# Nanobody swaps against a DUF4279 domain-containing protein

The target was a DUF4279 domain-containing protein from the Terrabacteria group.

Target sequence: MENNIEISFYMETSQVVDMNYIADALDINNAVFCSKGELCTSKNKKIKYISEVSYYSFGIKRKVNTSNKIDNFFHIIKTKRKLLKNIFNKFSFTKEIIIYTWENDEEDTRLNLNTEQIKLISDIDINLSIIHYN

Starting nanobody, numbered sequentially along the chain: QVQLQESGGGLVQAGGSLRLSCAGSGRTSIIFRWAWFRQAPGKEREFVSSIILRDDKIVYRDSVKGRFTIARDNAANAVYLQMNSLKPEDTAVYYCAATLTGSADYYWGQGTQVTVSS

A model of the two together, with the target as the first chain:
């Protein structure tokens, strides 16, 4: 079980980009996005603010209880590979895949990336960050 | 998760200075970005300044460049906003904000009032 991990994709740019258009094209469930200069709403408290960046994020949360989180996440990235590369060529996004892990007294946390997944990260030129919480 | 508390607001005459402070508590080790926003009556909450902790990249709203300075203190889990040459249009409630790594979703403080009289 990969209960102790969360994995997400995040990109942002200081450019004004129509992120509704980007999100419609990517067609990924539960994505969070906003265009620079537009009114956004914070998730927890429904706080409205004008965004200073254009951003897009999606991921598989910690609470999702499955043994295939990493594989499922990278399958989504793989199916969107060509579109992501086109977006990255058009706009100057900083882009990152973030893997969060948590300590669990009862079991070791295992993080495995296969060679196809590593090659995919390199091919689409995305940074990888791993953040471990004690 | 993360709790933020601002201090340092107040009433000041045009041309004066104030320094805002924001202390973070909770899971502060994963803060990616500190930011200041402000909200004037009848307006939306708008960006003032931010600092990204990994590379110290700083951004300012154009109208405050040269007058405001953001700084961080990682040991204190804090961010500051030095506001110089204040103008009446800077009057607003100022909010400390932070995002965590991999998220654009802000955590917000309660706000501190800054009033600049002409």
């Amino acid at each position: 079980m990969e209960n102790n991990i969360e994995i997400s994709f995040y990109m942002e740019t200081s450019q004004v980009v129509d992120m509704n258009y980007i999100a419609d094209a990517l067609d990924i469930n539960n994505a969070v996005f906003c265009s620079k200069g537009e009114l956004c709403t914070s998730k927890n408290k429904k706080i409205k603010y004008i965004s200073e960046v254009s951003y897009y994020s999606f991921g598989i949360k910690r609470k999702v209880n499955t043994s295939n989180k990493i594989d499922n996440f990278f399958h989504i990235i793989k199916t969107k590979r060509k579109l992501l590369k086109n977006i990255f060529n058009k706009f100057s996004f900083t882009k990152e895949i973030i893997i969060y892990t948590w300590e669990n007294d009862e079991e070791d946390t295992r993080l495995n990336l296969n060679t196809e997944q590593i090659k995919l990260i390199s091919d689409i030129d995305i940074n990888l960050s791993i953040i471990h919480y004690n | 998760q993360v709790q933020l508390q601002e201090s340092g607001g107040g009433l000041v005459q045009a041309g004066g200075s104030l320094r805002l402070s924001c202390a973070g508590s909770g899971r502060t080790s994963i803060i990616f970005r500190w930011a200041w926003f402000r909200q004037a009556p009848g307006k939306e909450r708008e960006f003032v300044s931010s600092i990204i902790l990994r590379d110290d990249k700083i951004v300012y709203r154009d109208s405050v460049k040269g007058r405001f300075t953001i700084a961080r203190d990682n040991a204190a889990n804090a961010v500051y906003l030095q506001m110089n040459s204040l103008k009446p249009e800077d009057t607003a409630v100022y909010y400390c904000a932070a995002t965590l790594t991999g998220s654009a979703d802000y955590y917000w403080g309660q706000g501190t009032q800054v009033t600049v009289s002409s």

All structures and binding effects here were computed, not measured, and reflect how a model judged each interface.

## S to A at position 103, A to P at position 104

In the binder's CDR3, S103 grazed target Y10, and A104 lay against target Y10 and Y55. The mutant ranked about level with the start, which was retained. A103 made only light contact, while P104 kept both tyrosines and added target S57, with no apparent benefit.

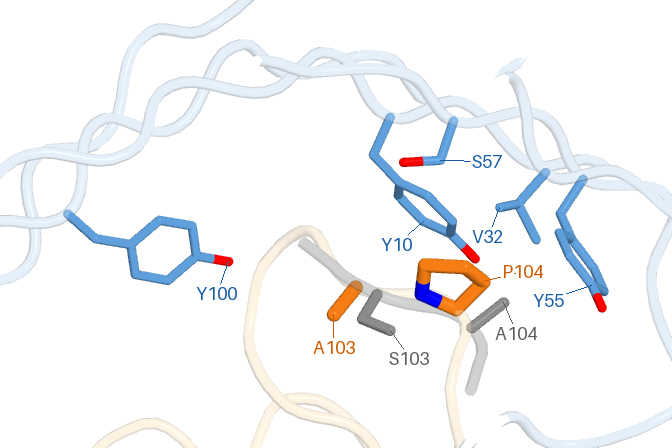
The swaps at 103 (S to A) and 104 (A to P) near target Y10, Y55 and S57, with old side chains gray, new ones orange and target residues blue. Each close-up shows one of several predicted models, with close polar atoms joined by dashes; the text follows the consensus of the predictions, so the two can differ.

## R to T at position 33, Y to Q at position 107

R33 in CDR1 formed salt bridges with target E12 and E52, while Y107 in CDR3 brushed target N44. Predicted binding was far worse, and both swaps were dropped. The model could not place this mutant reliably. Losing a positive charge between two acids was a plausible cause, although position 107 changed too.

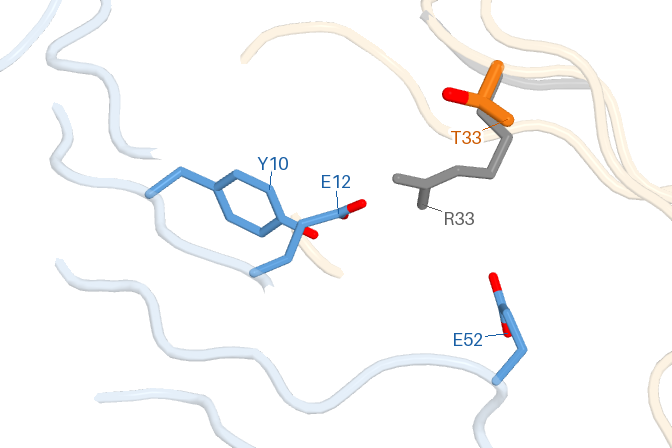
R to T at position 33, overlaid on the earlier pose, near target E12 and E52.

## T to S at position 28, T to P at position 101

T28 in CDR1 had no lasting target contact. T101 in CDR3 rested on target I98 and I131, and its backbone hydrogen-bonded to target Y100. This mutant ranked better and became the best design so far.

S28 stayed free, and P101 kept the I131 contact and the backbone bond. Binder D105 and Y106 gained hydrogen bonds to target S42. Proline may have stiffened the loop in a useful shape, but neither swap was tested alone.

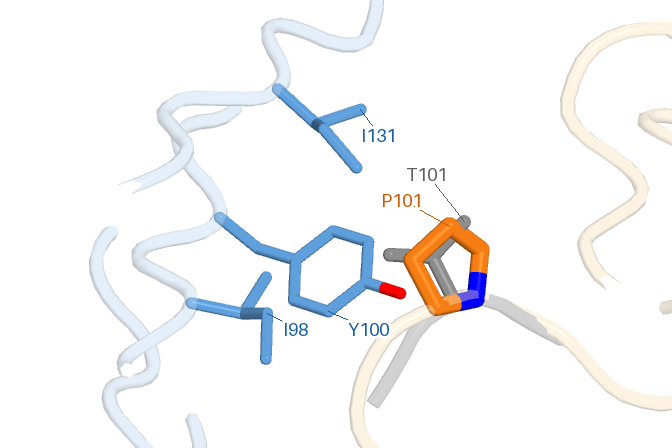
T to P at position 101, with target I98, Y100 and I131.

## D to T at position 105

D105 in CDR3 hydrogen-bonded to target S42 and the backbone of target K43 and N44. The ranking hardly moved, so the swap was not adopted. T105 held none of these contacts, while binder I30 gained a backbone bond to target Y133. The aspartate's bonds seemed dispensable, perhaps because water could satisfy the same polar groups.

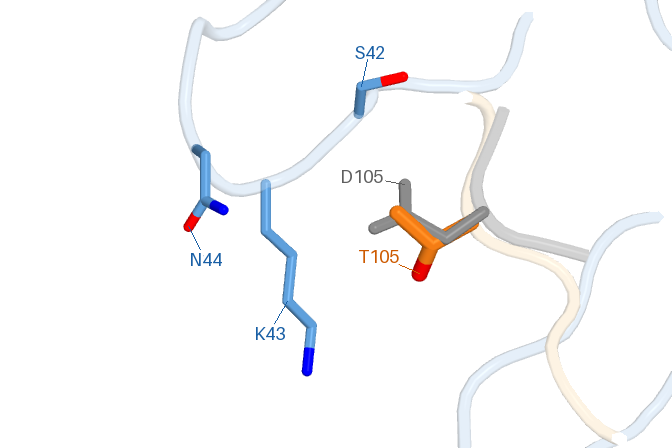
D to T at position 105, beside target S42, K43 and N44.

## Y to Q at position 106

Y106 in CDR3 lay against target Y49, hydrogen-bonded to target E52 and bonded through its backbone to target S42. Predicted binding was essentially unchanged, and tyrosine stayed. Q106 preserved only the backbone bond, suggesting that the ring contributed little.

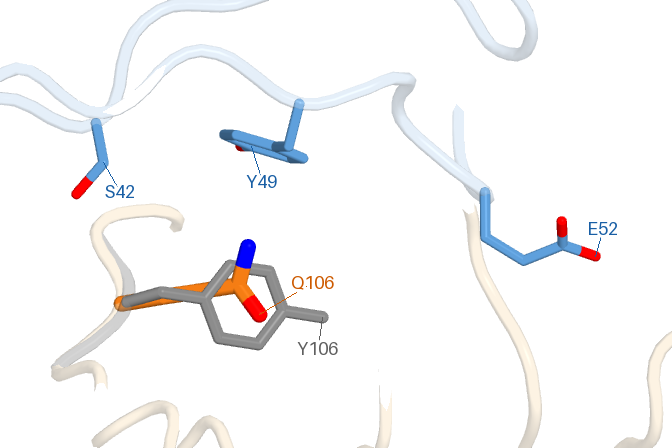
Y to Q at position 106, among target S42, Y49 and E52.

## P to I at position 101, S to K at position 103

In CDR3, P101 touched target I131 and bonded through its backbone to target Y100, while S103 skimmed target Y10. The modelled interface deteriorated, and the pair was discarded.

I101 kept proline's contacts. K103 lay on target Y100 and formed a salt bridge with target E6, but came close to target K61. Repulsion between the lysines, or a looser loop without proline, may have outweighed the new bridge.

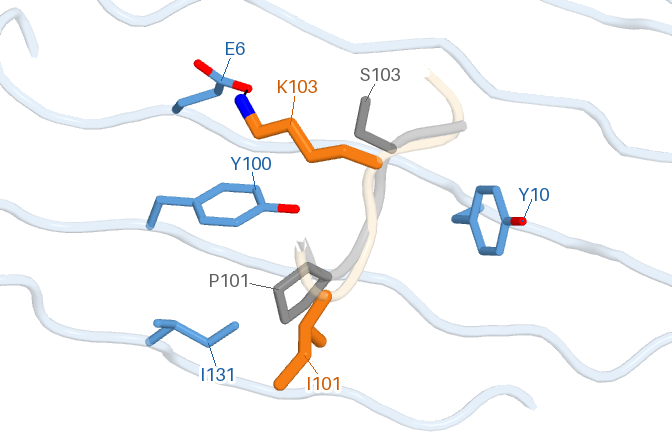
The swaps at 101 (P to I) and 103 (S to K), with target E6, Y100 and I131.

## I to L at position 30, D to Y at position 105

I30 in CDR1 sat against target I131 and Y133, and D105 in CDR3 bonded to target S42, K43 and N44. The mutant was a poorer predicted binder and was set aside.

L30 kept the same partners. Y105 touched target V32, S42 and K43, but binder Y106 lost its backbone bond to S42. Since threonine had been tolerated at 105, the ring's bulk seemed a likelier problem than the lost charge, though L30 may have contributed.

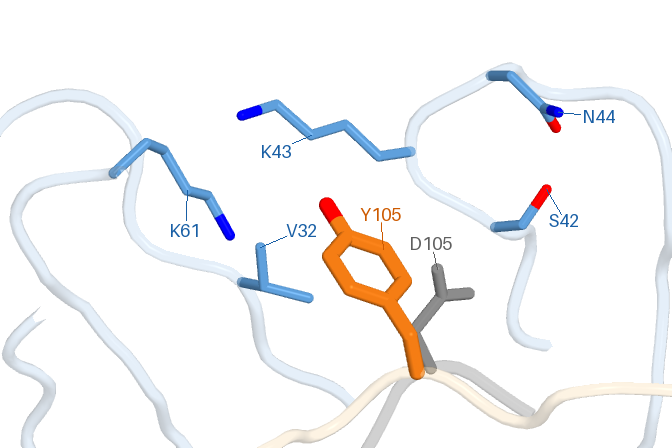
D to Y at position 105, near target V32, S42 and K43.

## T to Q at position 99

T99 in CDR3 had no consistent partner on the target. With this single swap the modelled interface improved, giving a new best design so far.

Q99 hydrogen-bonded to target Y10, probably because its longer side chain spanned a gap that threonine could not. Binder I30 also gained a backbone bond to target Y133, and binder A104 settled against target V32.

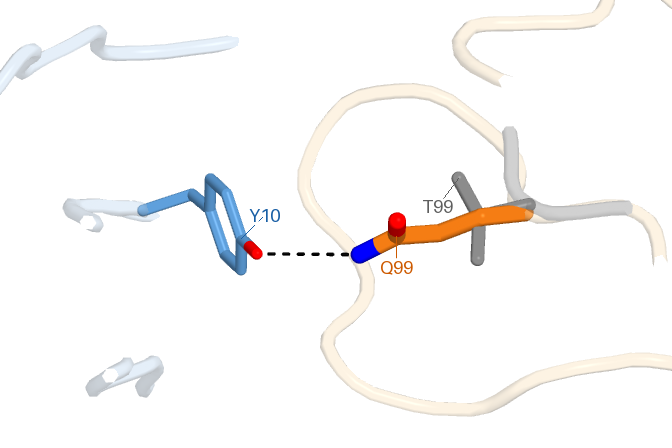
T to Q at position 99, with target Y10.

## R to K at position 33, P to M at position 101

R33 in CDR1 paired with target E12, and P101 in CDR3 nestled against target I98, Y100 and I131. The mutant ranked far worse and was not kept.

K33 bridged both target E12 and E52, and M101 still touched I98 and I131. However, the backbone bonds from binder I30 to target Y133 and binder G102 to target S57 disappeared. Charge alone was apparently not enough: arginine's shape, proline's rigidity or both may have mattered.

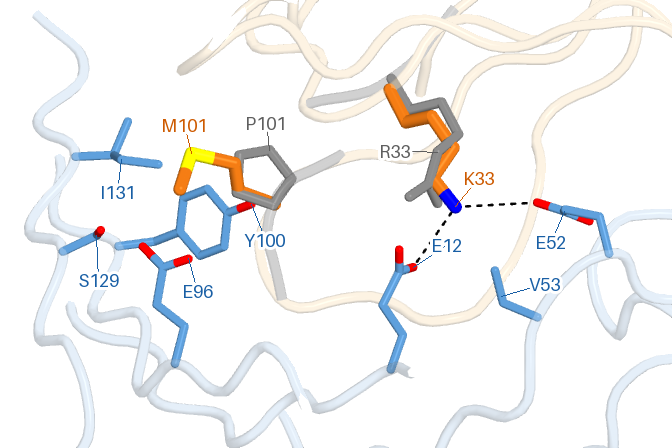
The swaps at 33 (R to K) and 101 (P to M), with target E12, E52, Y100 and I131.

## I to N at position 52, A to I at position 104

I52 in CDR2 lightly touched target E12, and A104 in CDR3 fitted against target V32 and Y55. The mutant was predicted to bind much more weakly, so neither swap survived.

N52 had no stable contact. I104 added target Y10 and S57, but binder I30, Q99 and G102 lost hydrogen bonds to the target. The branched side chain may have wedged CDR3 away, or asparagine may have unsettled CDR2.

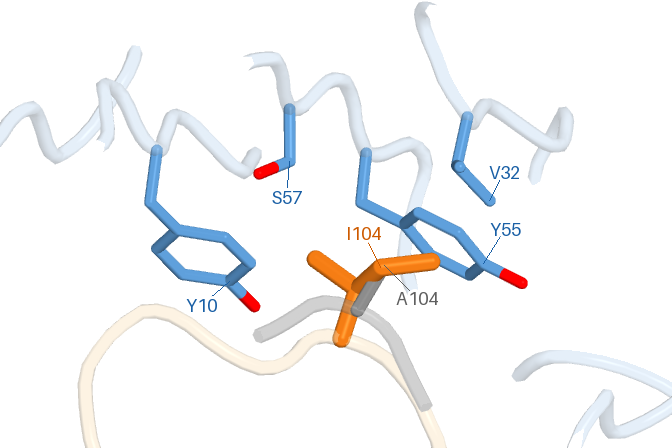
A to I at position 104, among target Y10, V32, Y55 and S57.

## S to Q at position 29, I to F at position 52

S29 in CDR1 grazed target Y133, as I52 in CDR2 did target E12. This pair ranked worse and was abandoned. Neither new residue engaged the target, and binder Q99 lost its bond to target Y10. Both mutants replacing I52 lost that bond, hinting at an indirect supporting role that direct contacts did not explain.

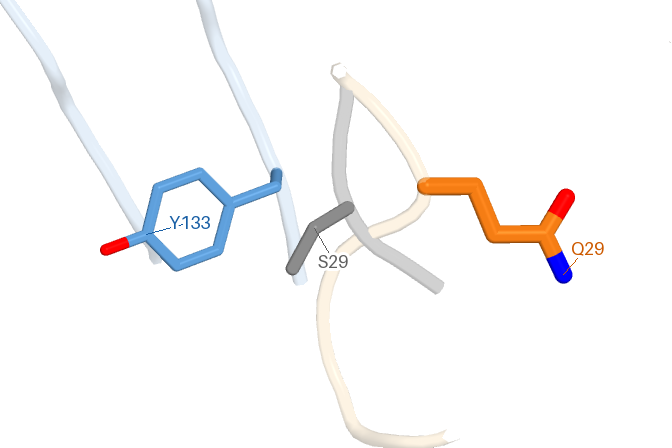
S to Q at position 29, near target Y133.

## P to I at position 101, G to Y at position 102

In CDR3, P101 contacted target I98, Y100 and I131, while the G102 backbone hydrogen-bonded to target S8 and S57. The modelled interface deteriorated sharply, and the swaps were rejected.

Y102 leaned on target Y100, but both positions lost their backbone bonds. Having no side chain, glycine probably let the loop approach the target's strands more closely, although proline's removal may also have hurt.

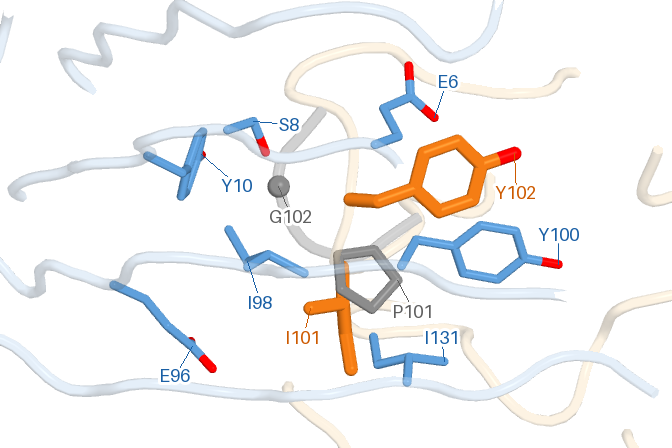
The swaps at 101 (P to I) and 102 (G to Y), with target S8, I98, Y100 and I131.

## L to T at position 100, G to Y at position 102

Binder L100 in CDR3 only skimmed target Y100, while G102 bonded to target S8 and S57. The result was a far poorer predicted binder, which went no further.

T100 made no steady contact, and Y102 touched target K61. The bonds at 102 vanished, along with those of binder I30 and Q99. This time P101 was intact, strengthening the case for glycine at 102 without isolating it.

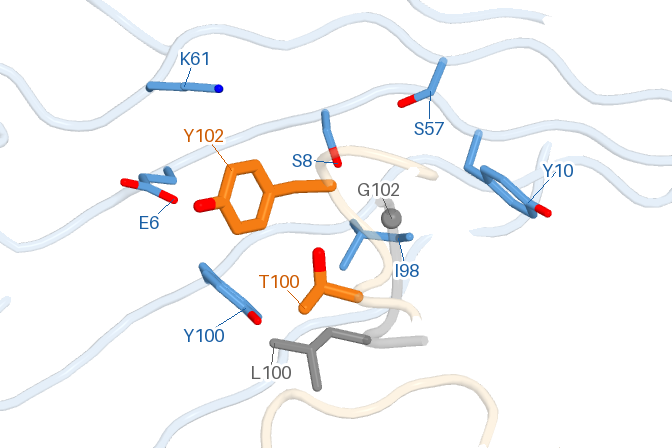
The swaps at 100 (L to T) and 102 (G to Y), with target S8, S57, K61 and Y100.

## S to Y at position 28, L to I at position 100

S28 in CDR1 brushed target Y133, and L100 in CDR3 brushed target Y100. The mutant ranked much the same, leaving the best design so far in place. Y28 lay against target W102 and Y133, while I100 stayed marginal. Extra aromatic contact at this edge apparently added little.

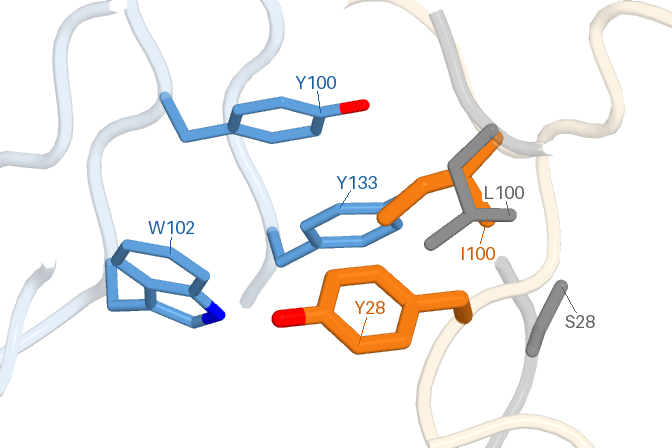
The swaps at 28 (S to Y) and 100 (L to I), with the old binder overlaid on the new pose, near target Y100, W102 and Y133.

## S to D at position 103, D to G at position 105

In CDR3, S103 grazed target Y10, while D105 hydrogen-bonded to target S42 and K43. The mutant was predicted to bind more tightly, and both swaps were kept.

D103 lightly touched target Y10 and K61, and G105 brushed target Y49 and Y55. Binder G102 lost its bond to target S8 but kept S57. Contacts alone did not explain the gain. A negative charge near K61 would fit the earlier result with K103, and glycine may have eased the loop's turn, but their effects were not separated.

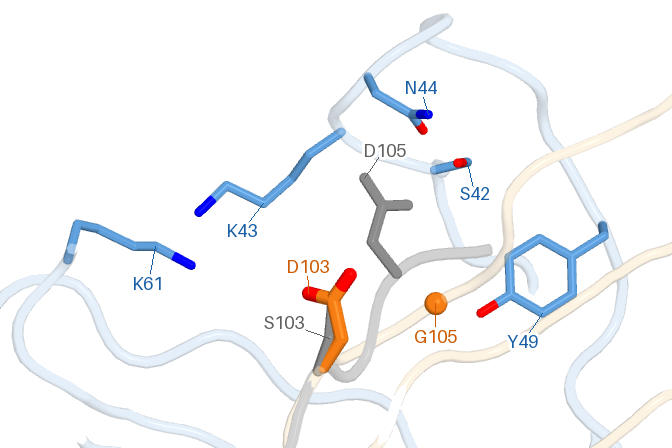
The swaps at 103 (S to D) and 105 (D to G), with target S42, K43, Y49 and K61.

## What the predictions favored

That last mutant was the best overall. Carrying S28, Q99, P101, D103 and G105, it ranked far better than the start, with a confidently modelled interface.

Final sequence: QVQLQESGGGLVQAGGSLRLSCAGSGRSSIIFRWAWFRQAPGKEREFVSSIILRDDKIVYRDSVKGRFTIARDNAANAVYLQMNSLKPEDTAVYYCAAQLPGDAGYYWGQGTQVTVSS

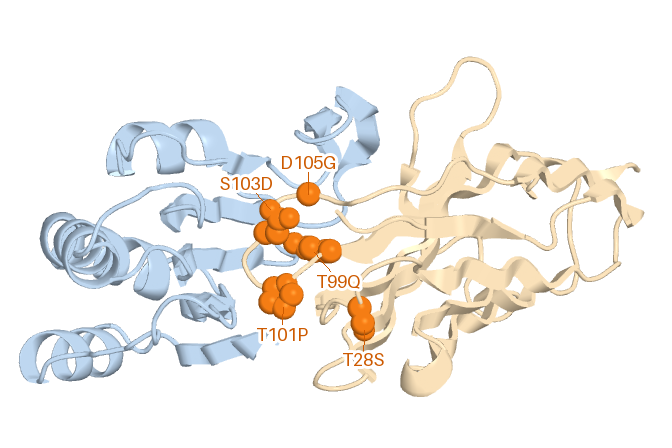
The final complex, with the target pale blue, the binder pale orange and changed side chains as orange spheres.

The predictions favored a compact CDR3 against the target's strands. Binder Q99 supplied a long polar side chain for target Y10, P101 a rigid ring against target I98, Y100 and I131, G102 a backbone bond to target S57, and A104 a small fit against target V32 and Y55. Acidic D103 was favored together with G105.

Around that loop, hydrophobic binder I30 covered target I131 and Y133, and R33 paired with target E12 and E52. Other contacts were never varied: binder R54 bridged target E96, while framework F37, E44, R45, F47 and W108 covered the target surface around I47, Y49, I50 and E52.

The predictions argued against bulk at binder positions 102, 104 and 105, lysine at 103, and replacing R33, I52 or P101, though all these warnings came from paired swaps. Extra contacts often brought no predicted gain, especially when existing hydrogen bonds were lost.